# Computed Variants of a Nanobody against the N-Terminal Domain of MalQ

## Target and site

The target was the N-terminal beta-sandwich domain of MalQ from Pasteurellaceae, and the sequence used may be one domain of a longer protein. MalQ enzymes are glucanotransferases that take part in maltodextrin metabolism. The target sequence was: MKKSTQGRSLVPAQKTITHNQPLYIPLFLADPTQKKQVVWELAFEDGSRDSGKAKRNAINIPKGLPVGKHKFTIIAGEPLLSKGHKLYYCDLTVTP

The binder was a nanobody, a single antibody domain that reaches its target mainly through three loops, CDR1, CDR2 and CDR3. Residues in both chains are numbered sequentially along the sequences shown. The starting sequence was: EVQLVESGGGLVQAGDSLRLSCTASGRTSSIYGIAWFRQAPGKEREFVSVIDAFTGSTDYADSVRGRFSISADSAKNTVYLQMNSLKPEDTAVYYCAVSDDYNIRRWRKRSAYAHWGQGTQVTVSS

In silico complex, binder last:
Amino acid sequence: MKKSTQGRSLVPAQKTITHNQPLYIPLFLADPTQKKQVVWELAFEDGSRDSGKAKRNAINIPKGLPVGKHKFTIIAGEPLLSKGHKLYYCDLTVTP
Amino acid sequence: EVQLVESGGGLVQAGDSLRLSCTASGRTSSIYGIAWFRQAPGKEREFVSVIDAFTGSTDYADSVRGRFSISADSAKNTVYLQMNSLKPEDTAVYYCAVSDDYNIRRWRKRSAYAHWGQGTQVTVSS
């Protein structure tokens, strides 16, 4: 259970990058009980969405993300309706 | 390998409700999207609904939005399609399908799905 008072997160609560930078998140090694599945979602300011699977040790989304304020979510756990998966939220700002 | 078994199809009258079930077994750790498609005689298989296996977020074809509801029971590895206010044009073989990619933009497309059930017939008479 990752809602504990320890407050550890796979991602900062806020992050700012420029349009010409990739979104790079080094991953803290997953707890073995999470079964090494990490996925991510981006909800862009204009309502469009993007998503993908993380690599074992990082999320690296290529440069060129649209300028704006977006919602970035990391989901760690076992897919197919898994119990105990953990959600990590980041307010992402992309500047020119 | 993942196996998918649909059930719950049948013959009903217009206006009735019906609930389909799709139970997944085997190698289920690679399932990211779980969808229902349907195929009426002489037509291509078309998207009906999808549920995100991580977040539980749902999406629907416009033709069924507001009448159909997709849900899941993780303890049973089962996804349901609740179909209300059925119409004769809902008559089709309904297929459960799973995607092994976390690409939400593609989940409305048949090509996103590598594993399919055998289908269950739903017939809606007027």
């Amino acid at each position: 259970m990752k809602k504990s008072t320890q407050g550890r997160s796979l991602v900062p609560a806020q992050k700012t990058i420029t349009h010409n930078q990739p979104l790079y998140i080094p991953l803290f090694l997953a707890d073995p009980t999470q079964k090494k599945q990490v996925v991510w979602e981006l909800a862009f300011e204009d309502g469009s969405r993007d998503s993908g699977k993380a690599k074992r040790n990082a999320i690296n989304i290529p440069k060129g993300l649209p300028v704006g304020k977006h919602k970035f979510t990391i989901i760690a756990g076992e897919p197919l309706l898994s119990k105990g998966h953990k959600l990590y939220y980041c307010d992402l700002t992309v500047t020119p | 390998e993942v196996q998918l078994v649909e059930s719950g199809g049948g013959l009903v009258q217009a206006g009735d409700s019906l609930r389909l079930s799709c139970t997944a077994s085997g190698r289920t750790s690679s399932i990211y999207g779980i969808a229902w498609f349907r195929q009426a005689p002489g037509k291509e298989r078309e998207f009906v609904s999808v549920i995100d296996a991580f977040t539980g977020s749902t999406d629907y074809a416009d033709s069924v939005r507001g009448r159909f509801s997709i849900s899941a029971d993780s303890a049973k590895n089962t996804v349901y399609l609740q179909m209300n206010s059925l119409k004769p044009e809902d008559t089709a073989v309904y297929y459960c399908a799973v995607s092994d990619d976390y690409n939400i933009r593609r989940w409305r497309k048949r090509s996103a799905y590598a594993h399919w059930g055998q289908g269950t017939q739903v017939t809606v008479s007027s």

All structures and all changes in binding described here were computed with a structure prediction model; nothing was measured in the laboratory.

The site combined a strand surface with neighbouring loops. Target residues Q37, V39, W40, E41, R49, S51, G52, K53, I75, A76 and G77 lay in strands, while E78, P79, L80, L81, S82 and H85 lay in loops. The surface was therefore mixed: greasy patches at V39, I75 and L80/L81, with charged and polar groups between them.

In the starting model, binder Y32 (CDR1) hydrogen-bonded to target Q37 and packed against V39, K53 and P79. F54 (CDR2) covered V39, I75, E78 and P79, and its backbone hydrogen-bonded to H85. Y102 (CDR3) packed on V39, E41, S51 and G52, hydrogen-bonded to E41, and made backbone hydrogen bonds to S51 and G52. Around these, A53 and I31 met the L80/L81 loop, I104 lay on E41 and S51, and R105 rested on R49.

Each variant below was built on the best design at that point, called the incumbent.

## 1. Y32→I/F54→L

The first variant joined a CDR1 swap, Y32→I, to a CDR2 swap, F54→L. It was expected to be a far weaker binder, so the starting design remained the incumbent. Y32 had supplied a hydrogen bond to target Q37 as well as packing, and F54 had covered V39 and I75. The model placed neither replacement reliably. Isoleucine has no polar group to replace the tyrosine hydroxyl, which probably contributed, but the pair does not show which swap did the harm.

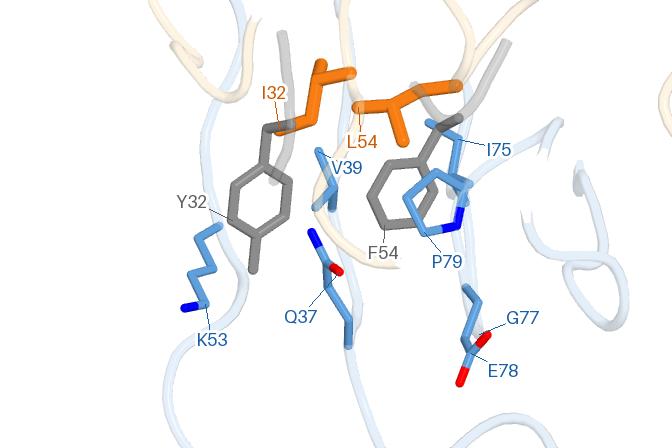
Close-up of Y32→I and F54→L, with the old side chains in gray, the new ones in orange and target residues Q37, V39, K53, I75, G77, E78 and P79 in blue. The close-ups each come from a single predicted structure, whose polar contacts are dashed; a bond that most other predictions lack is treated as absent in the text.

## 2. A53→G/I104→V

Here A53→G in CDR2 was paired with I104→V in CDR3. The prediction put the variant level with the incumbent, which was kept. A53 had packed on target L80 and shared a backbone hydrogen bond with L81; G53 made only light contact with P79 to S82. V104 lost the packing on E41 and S51 but kept its backbone hydrogen bond to S51. Both swaps only trim small greasy side chains, which may be why the predicted cost was negligible.

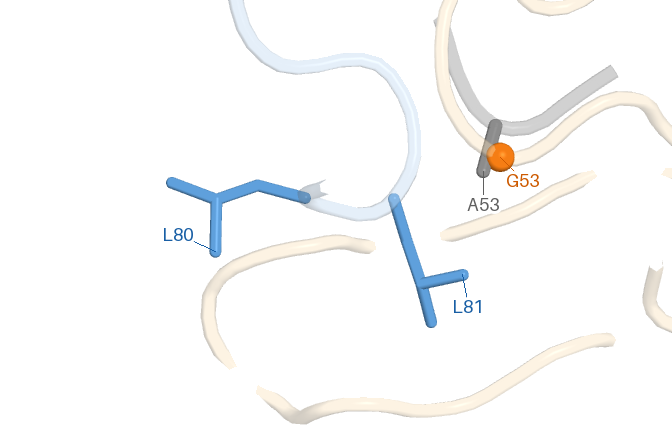
Close-up of A53→G beside target residues L80 and L81.

## 3. S29→N/Y102→L

This variant combined S29→N in CDR1 with Y102→L in CDR3. It came out far behind in the prediction, and the incumbent stood. S29 had only grazed target Q37 and P79, whereas Y102 packed on four target residues and hydrogen-bonded to E41. Neither new residue was placed with confidence. Leucine is greasy but cannot replace the tyrosine's hydrogen bond to E41, a likely part of the loss, though S29→N was not tested separately.

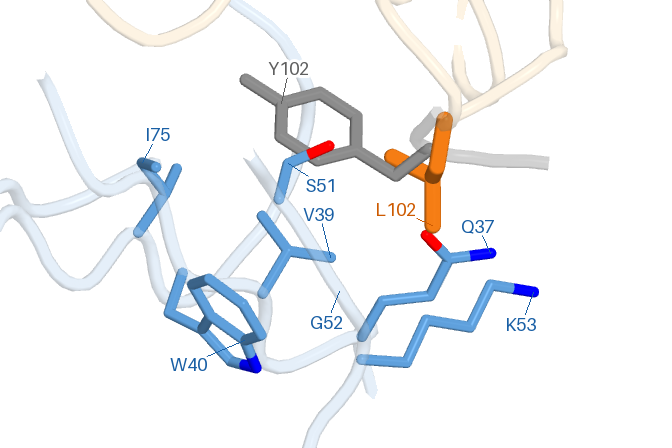
Close-up of Y102→L with target residues Q37, V39, W40, S51, G52, K53 and I75.

## 4. D101→S/K109→S

Two charged CDR3 residues were replaced by serine, D101→S and K109→S. The pair was expected to be a weaker binder, by a plain margin, and was not carried forward. D101 had lightly touched target K53; K109 had no lasting contact with the target. Removing a negative charge near a lysine may have cost some attraction, but the two swaps cannot be separated, and the model was unsure where either serine lay.

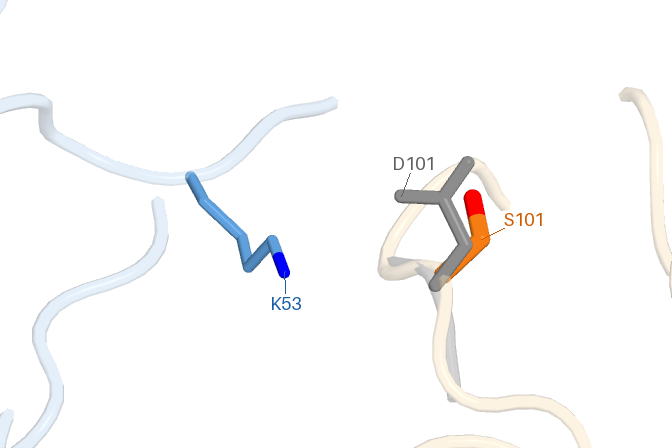
Close-up of D101→S near target residue K53.

## 5. Y102→F

Y102→F, in CDR3, was made alone. Its predicted binding was far weaker, and the incumbent was retained. The swap removes one hydroxyl and keeps the aromatic ring, so it is a narrow test of what that group does. In the incumbent, Y102 hydrogen-bonded to target E41 while packing on the strand residues around it; F102 had no dependable placement. The inference is that the ring alone is not enough beside the charged E41.

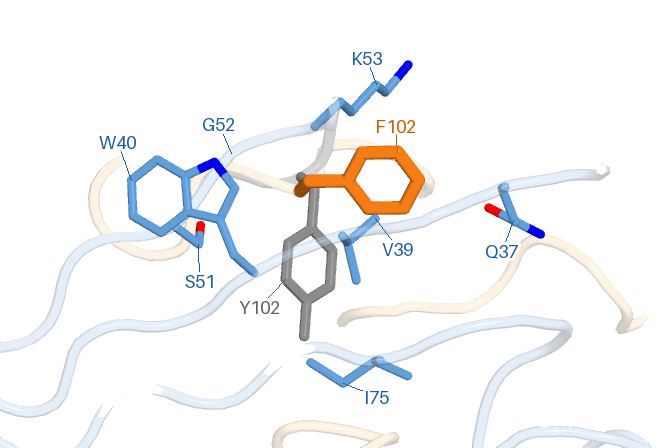
Close-up of Y102→F with target residues Q37, V39, W40, S51, G52, K53 and I75.

## 6. Y32→P/D52→Q

The next variant paired Y32→P in CDR1 with D52→Q in CDR2. It was predicted to bind far more weakly than the incumbent, which held its place. Y32 had its hydrogen bond to target Q37 and its packing to lose. D52 sat close to target E41, an apparently unfavorable pairing of like charges that glutamine would relieve. Any such relief did not rescue the pair. Proline offers neither an aromatic ring nor a hydroxyl, a probable handicap, but the share owed to D52→Q stayed open.

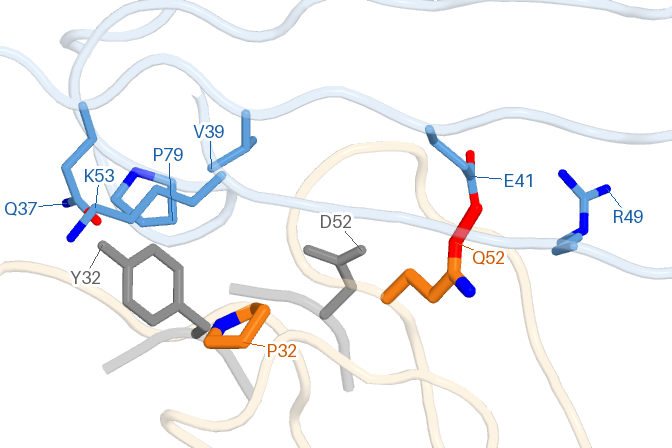
Close-up of Y32→P and D52→Q with target residues Q37, V39, E41, R49, K53 and P79.

## 7. D101→S/Y102→N

D101→S returned, now with the neighbouring CDR3 swap Y102→N. The variant fell far behind in the prediction and was dropped. D101 had only brushed target K53, while Y102 had anchored the loop against V39, E41, S51 and G52. Asparagine is polar but much smaller than tyrosine and not aromatic, so it probably could not cover the same surface. The model gave no reliable position for either new residue, and the pairing leaves their separate effects unknown.

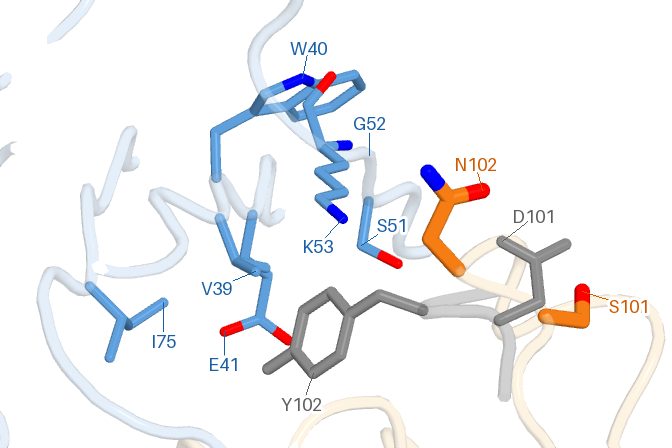
Close-up of D101→S and Y102→N with target residues V39, W40, E41, S51, G52, K53 and I75.

## 8. T55→V

A single CDR2 swap, T55→V, made no real difference to predicted binding, and the incumbent continued. T55 had packed on target I75. V55 touched I75, L81, H85 and L87, but only lightly, while Y32 gained packing on Q37. Valine is close to threonine in size and trades a hydroxyl for a methyl group. That hydroxyl had made no hydrogen bond to the target, which fits the even result.

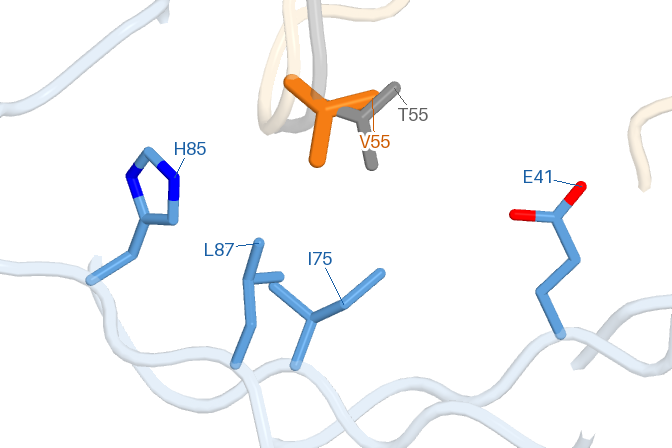
Close-up of T55→V with target residues E41, I75, H85 and L87.

## 9. S29→D/F54→M

This variant joined S29→D in CDR1 to F54→M in CDR2. It was expected to be a stronger binder, by a plain margin, and became the new incumbent. D29 still made only light contacts, now reaching target K35 as well as Q37 and P79. M54 packed on Q37, V39, I75 and G77, and the backbone at that position kept its hydrogen bond to H85. Packing of Y102 on E41 was lost. Methionine is greasy and flexible, which may suit this patch, and an acid near K35 may also help; the two contributions were not separated.

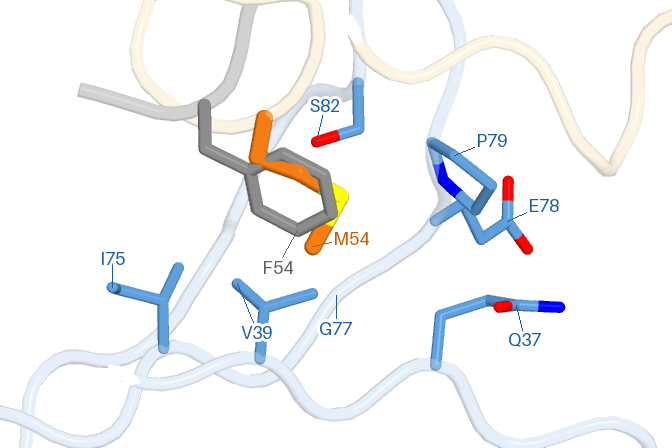
Close-up of F54→M with target residues Q37, V39, I75, G77, E78, P79 and S82.

## 10. T55→S/D101→H

With D29 and M54 now in place, T55→S in CDR2 was combined with D101→H in CDR3. The result was a weaker predicted binder, and the incumbent was kept. S55 only skimmed target I75, where T55 had packed, and H101 no longer held the light contact with K53. Serine lacks threonine's methyl group, and histidine lacks aspartate's negative charge. Either loss could matter, and the pair does not tell them apart.

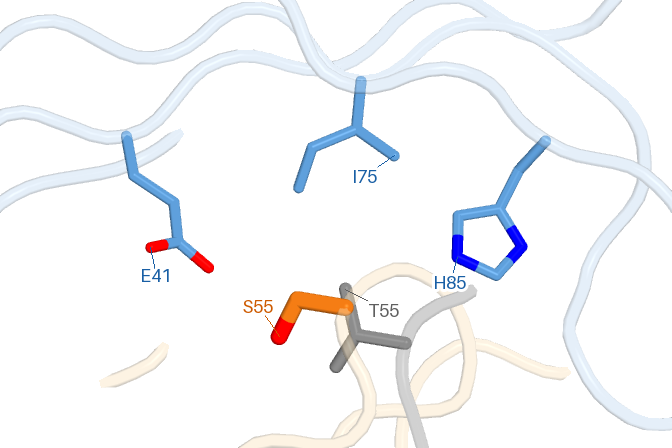
Close-up of T55→S with target residues E41, I75 and H85.

## 11. Y32→H

Y32→H tested another ring in CDR1, this time with no second swap. It came out far behind in the prediction, so the incumbent did not change. Y32 had hydrogen-bonded to target Q37 and packed on V39 and K53; the model could not position H32 dependably. Histidine is aromatic and polar, but its ring is smaller and lacks the tyrosine hydroxyl, which suggests that those general qualities are not sufficient here.

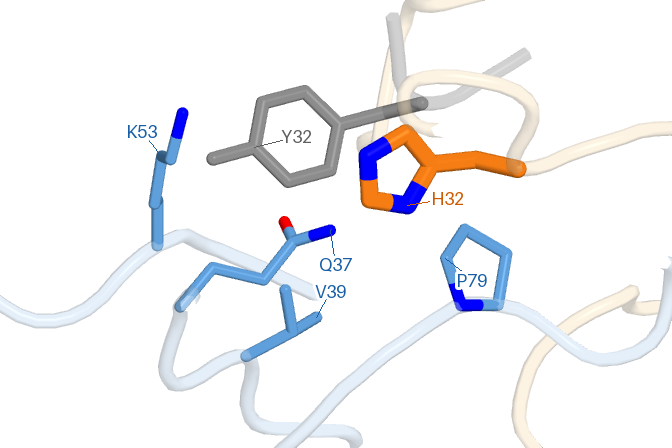
Close-up of Y32→H with target residues Q37, V39, K53 and P79.

## 12. Y32→R

At the same CDR1 position, Y32→R was expected to be a far weaker binder and was set aside. The tyrosine's contacts with target Q37, V39 and K53 were again at stake, and R32 had no trustworthy position. Arginine is long and can hydrogen-bond, but it brings a positive charge to a spot beside K53. Repulsion between like charges is a reasonable inference for at least part of the loss.

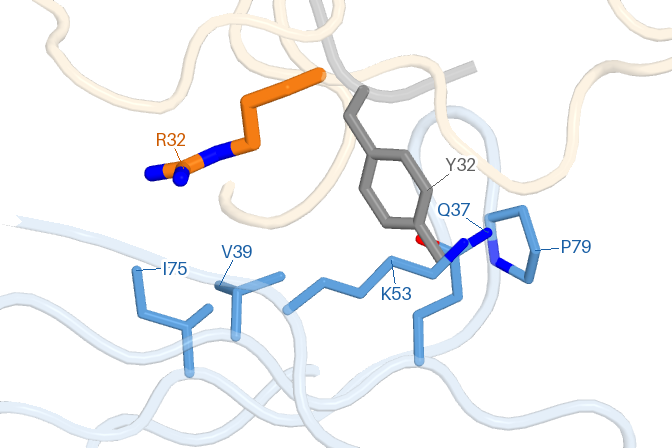
Close-up of Y32→R with target residues Q37, V39, K53, I75 and P79.

## 13. R106→E

R106→E reversed a charge in CDR3. The variant came out ahead in the prediction, by a plain margin, and replaced the incumbent. Neither R106 nor E106 had a lasting contact with the target, so the contacts do not explain the gain. The target does carry more lysines and arginines than acidic residues, so a negative charge might help at longer range, but that remains a conjecture.

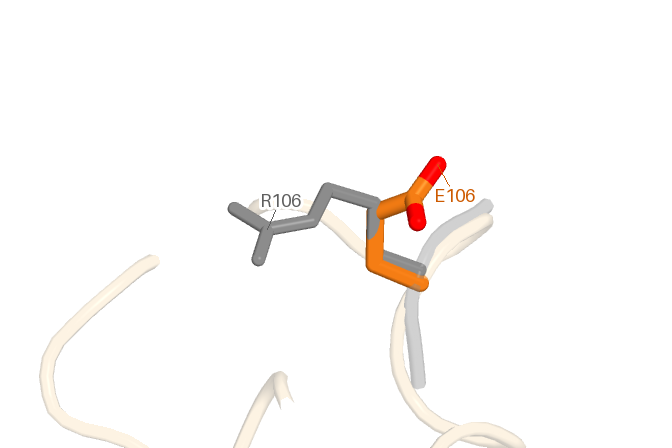
Close-up of R106→E, with no target residue close enough to be drawn.

## 14. D29→S/T55→I

This variant, built on the design carrying E106, returned CDR1 position 29 to serine, D29→S, and added T55→I in CDR2. Predicted binding was about even, and the incumbent stayed. S29 made the same light contacts with target Q37 and P79 as D29 had. I55 still packed on I75, and Y102 gained packing there too. Isoleucine's greasy side chain suits I75, but a small gain from one swap could be hiding a small loss from the other.

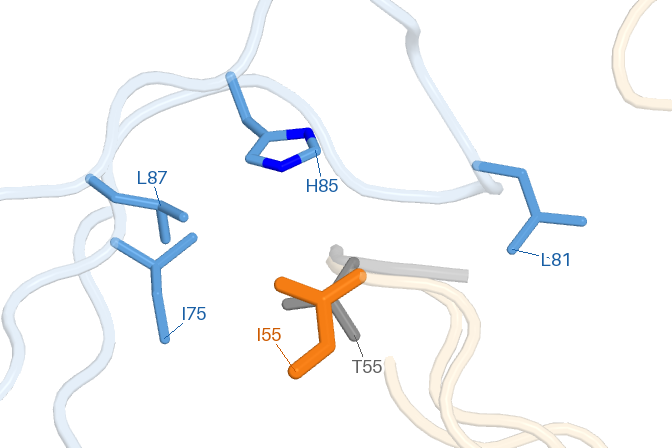
Close-up of T55→I with target residues I75, L81, H85 and L87.

## 15. T28→M/Y32→Q

Two CDR1 swaps were made together, T28→M and Y32→Q. The pair was predicted to bind far more weakly, leaving the incumbent in place. Q32 kept the hydrogen bond to target Q37 but lost the packing on Q37, V39 and K53. M28 merely touched P79, and framework residue N77 lost its packing on L80. Glutamine has polarity without an aromatic ring, so the hydrogen bond alone was probably not enough, although T28→M may have added to the damage.

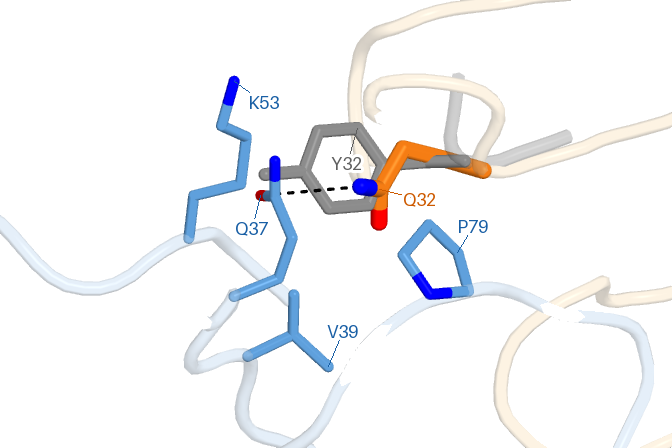
Close-up of Y32→Q with target residues Q37, V39, K53 and P79.

## 16. A53→L/T55→I

In CDR2, A53→L was combined with T55→I. The variant was expected to be a far weaker binder, and the incumbent was retained. Yet the local contacts looked intact: L53 kept the backbone hydrogen bonds to target L80 and L81 and the packing on L80, and I55 still packed on I75. Elsewhere, Y102 lost its hydrogen bond to E41, and D52 no longer sat close to that residue. The bulk of leucine may have disturbed the fit, but this pair cannot prove it.

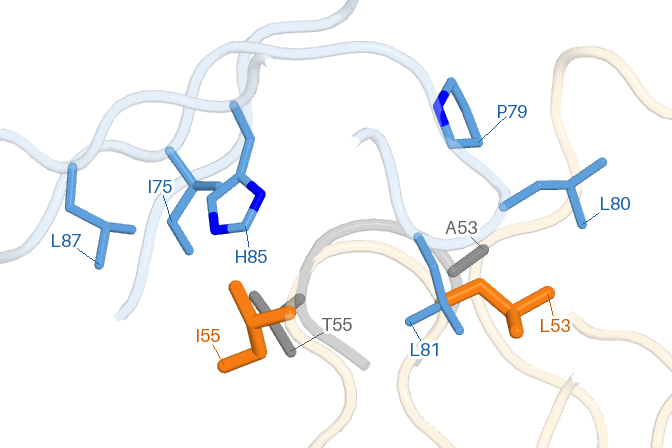
Close-up of A53→L and T55→I with target residues I75, P79, L80, L81, H85 and L87.

## 17. Y32→P

Y32→P, seen before alongside D52→Q, was now made alone in CDR1. It fell far behind in the prediction and was not adopted. The tyrosine's hydrogen bond to target Q37 and its packing on Q37, V39 and K53 had no counterpart that the model could place confidently. Proline is small, non-aromatic and without a hydroxyl, which plausibly accounts for the loss. In this background, the swap was damaging without any change at D52.

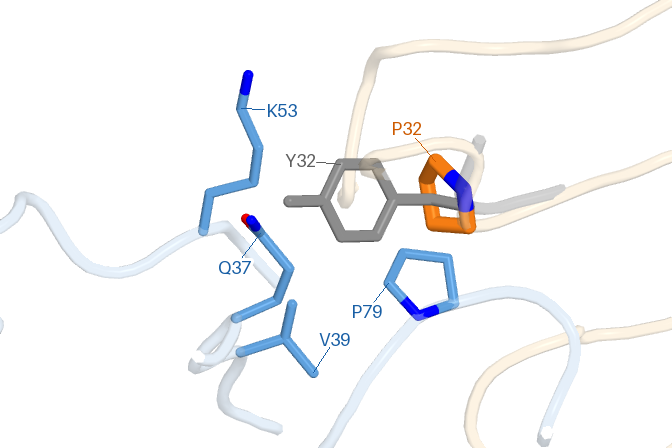
Close-up of Y32→P, the variant laid onto the earlier design's pose, with target residues Q37, V39, K53 and P79.

## 18. D52→Y

D52→Y placed a large aromatic residue in CDR2. Its predicted binding was far weaker, and the incumbent remained. D52 had sat near target E41 with the same negative charge, so removing that charge might have seemed helpful. The contacts do not explain why it was not. Tyrosine is much larger than aspartate, and crowding is one possibility, but Y52 had no reliable position from which to judge.

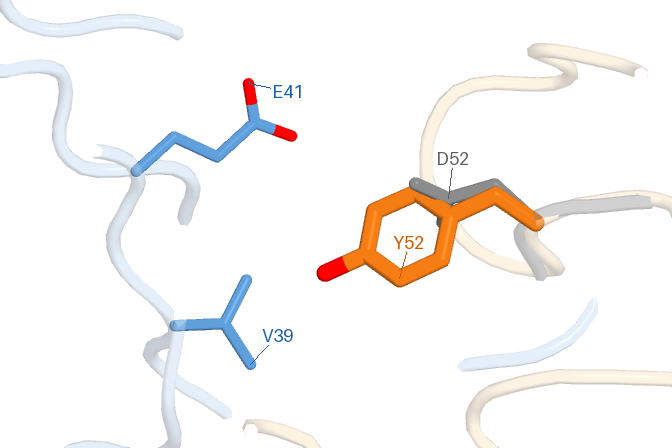
Close-up of D52→Y, the variant laid onto the earlier design's pose, with target residues V39 and E41.

## 19. A53→G

A53→G was made alone in CDR2, having appeared earlier with I104→V. Predicted binding was essentially unchanged, so the incumbent was kept. G53 preserved the backbone hydrogen bonds to target L80 and L81 and gave up only the packing on L80. Since glycine merely removes alanine's methyl group, that small side chain probably contributes little here.

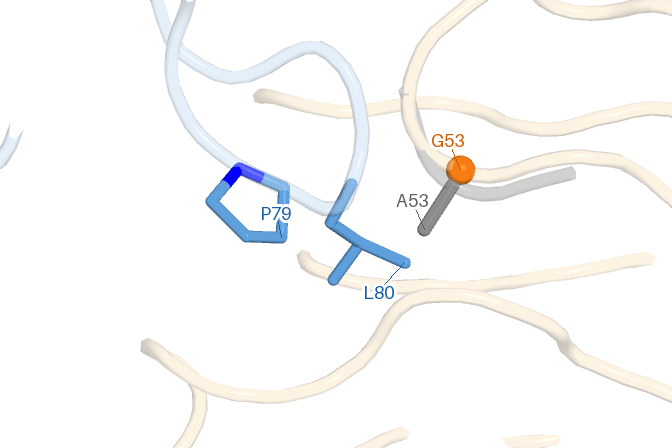
Close-up of A53→G with target residues P79 and L80.

## The final design

The best design overall was the variant from section 13, which differs from the start by S29→D, F54→M and R106→E. It was predicted to bind far more strongly than the starting design, though the model's confidence in its interface was only moderate. Its sequence was: EVQLVESGGGLVQAGDSLRLSCTASGRTDSIYGIAWFRQAPGKEREFVSVIDAMTGSTDYADSVRGRFSISADSAKNTVYLQMNSLKPEDTAVYYCAVSDDYNIREWRKRSAYAHWGQGTQVTVSS

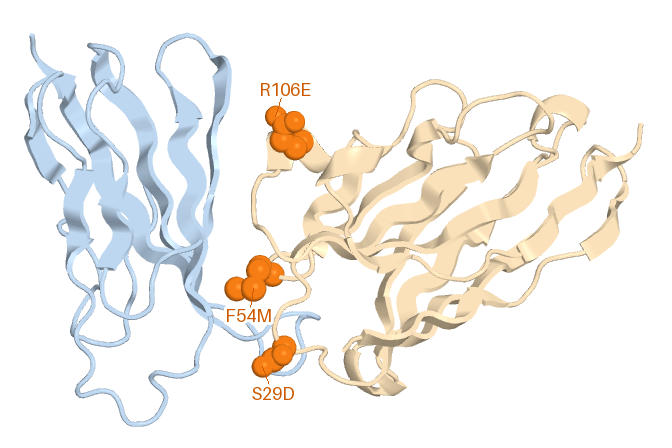
The whole final complex, with the target in pale blue, the binder in pale orange and the side chains that differ from the start as orange spheres.

## What this target wants from a binder

The predictions favored a binder that sets two tyrosines against the strand surface. At position 32, the side chain should both pack on target V39 and K53 and hydrogen-bond to Q37. Histidine, arginine and proline each failed alone in the predictions, and isoleucine and glutamine failed in pairs. At position 102, tyrosine should be kept for its packing and its hydrogen bond to E41: even phenylalanine was predicted to be far worse, and leucine and asparagine did no better in company.

Position 54 needs a greasy side chain over V39 and I75. Methionine was in the pair that improved the prediction, but its own share is unproven, as is the blame due to leucine. Position 55 tolerated valine; isoleucine gave one even result and one poor one, each in a pair, and serine appeared in a weaker pair.

Position 53 should stay small, since glycine was neutral while leucine appeared in a much weaker pair. Aspartate at 52 is best left alone despite its closeness to E41. An acid at 101, near K53, also seems worth keeping, although it was never tested singly. Glutamate at 106 was favored without a visible contact to explain it, and the value of aspartate at 29 is unsettled.

What to avoid, on these predictions, is giving up either tyrosine, adding positive charge beside K53, or placing bulk at 52 and probably at 53.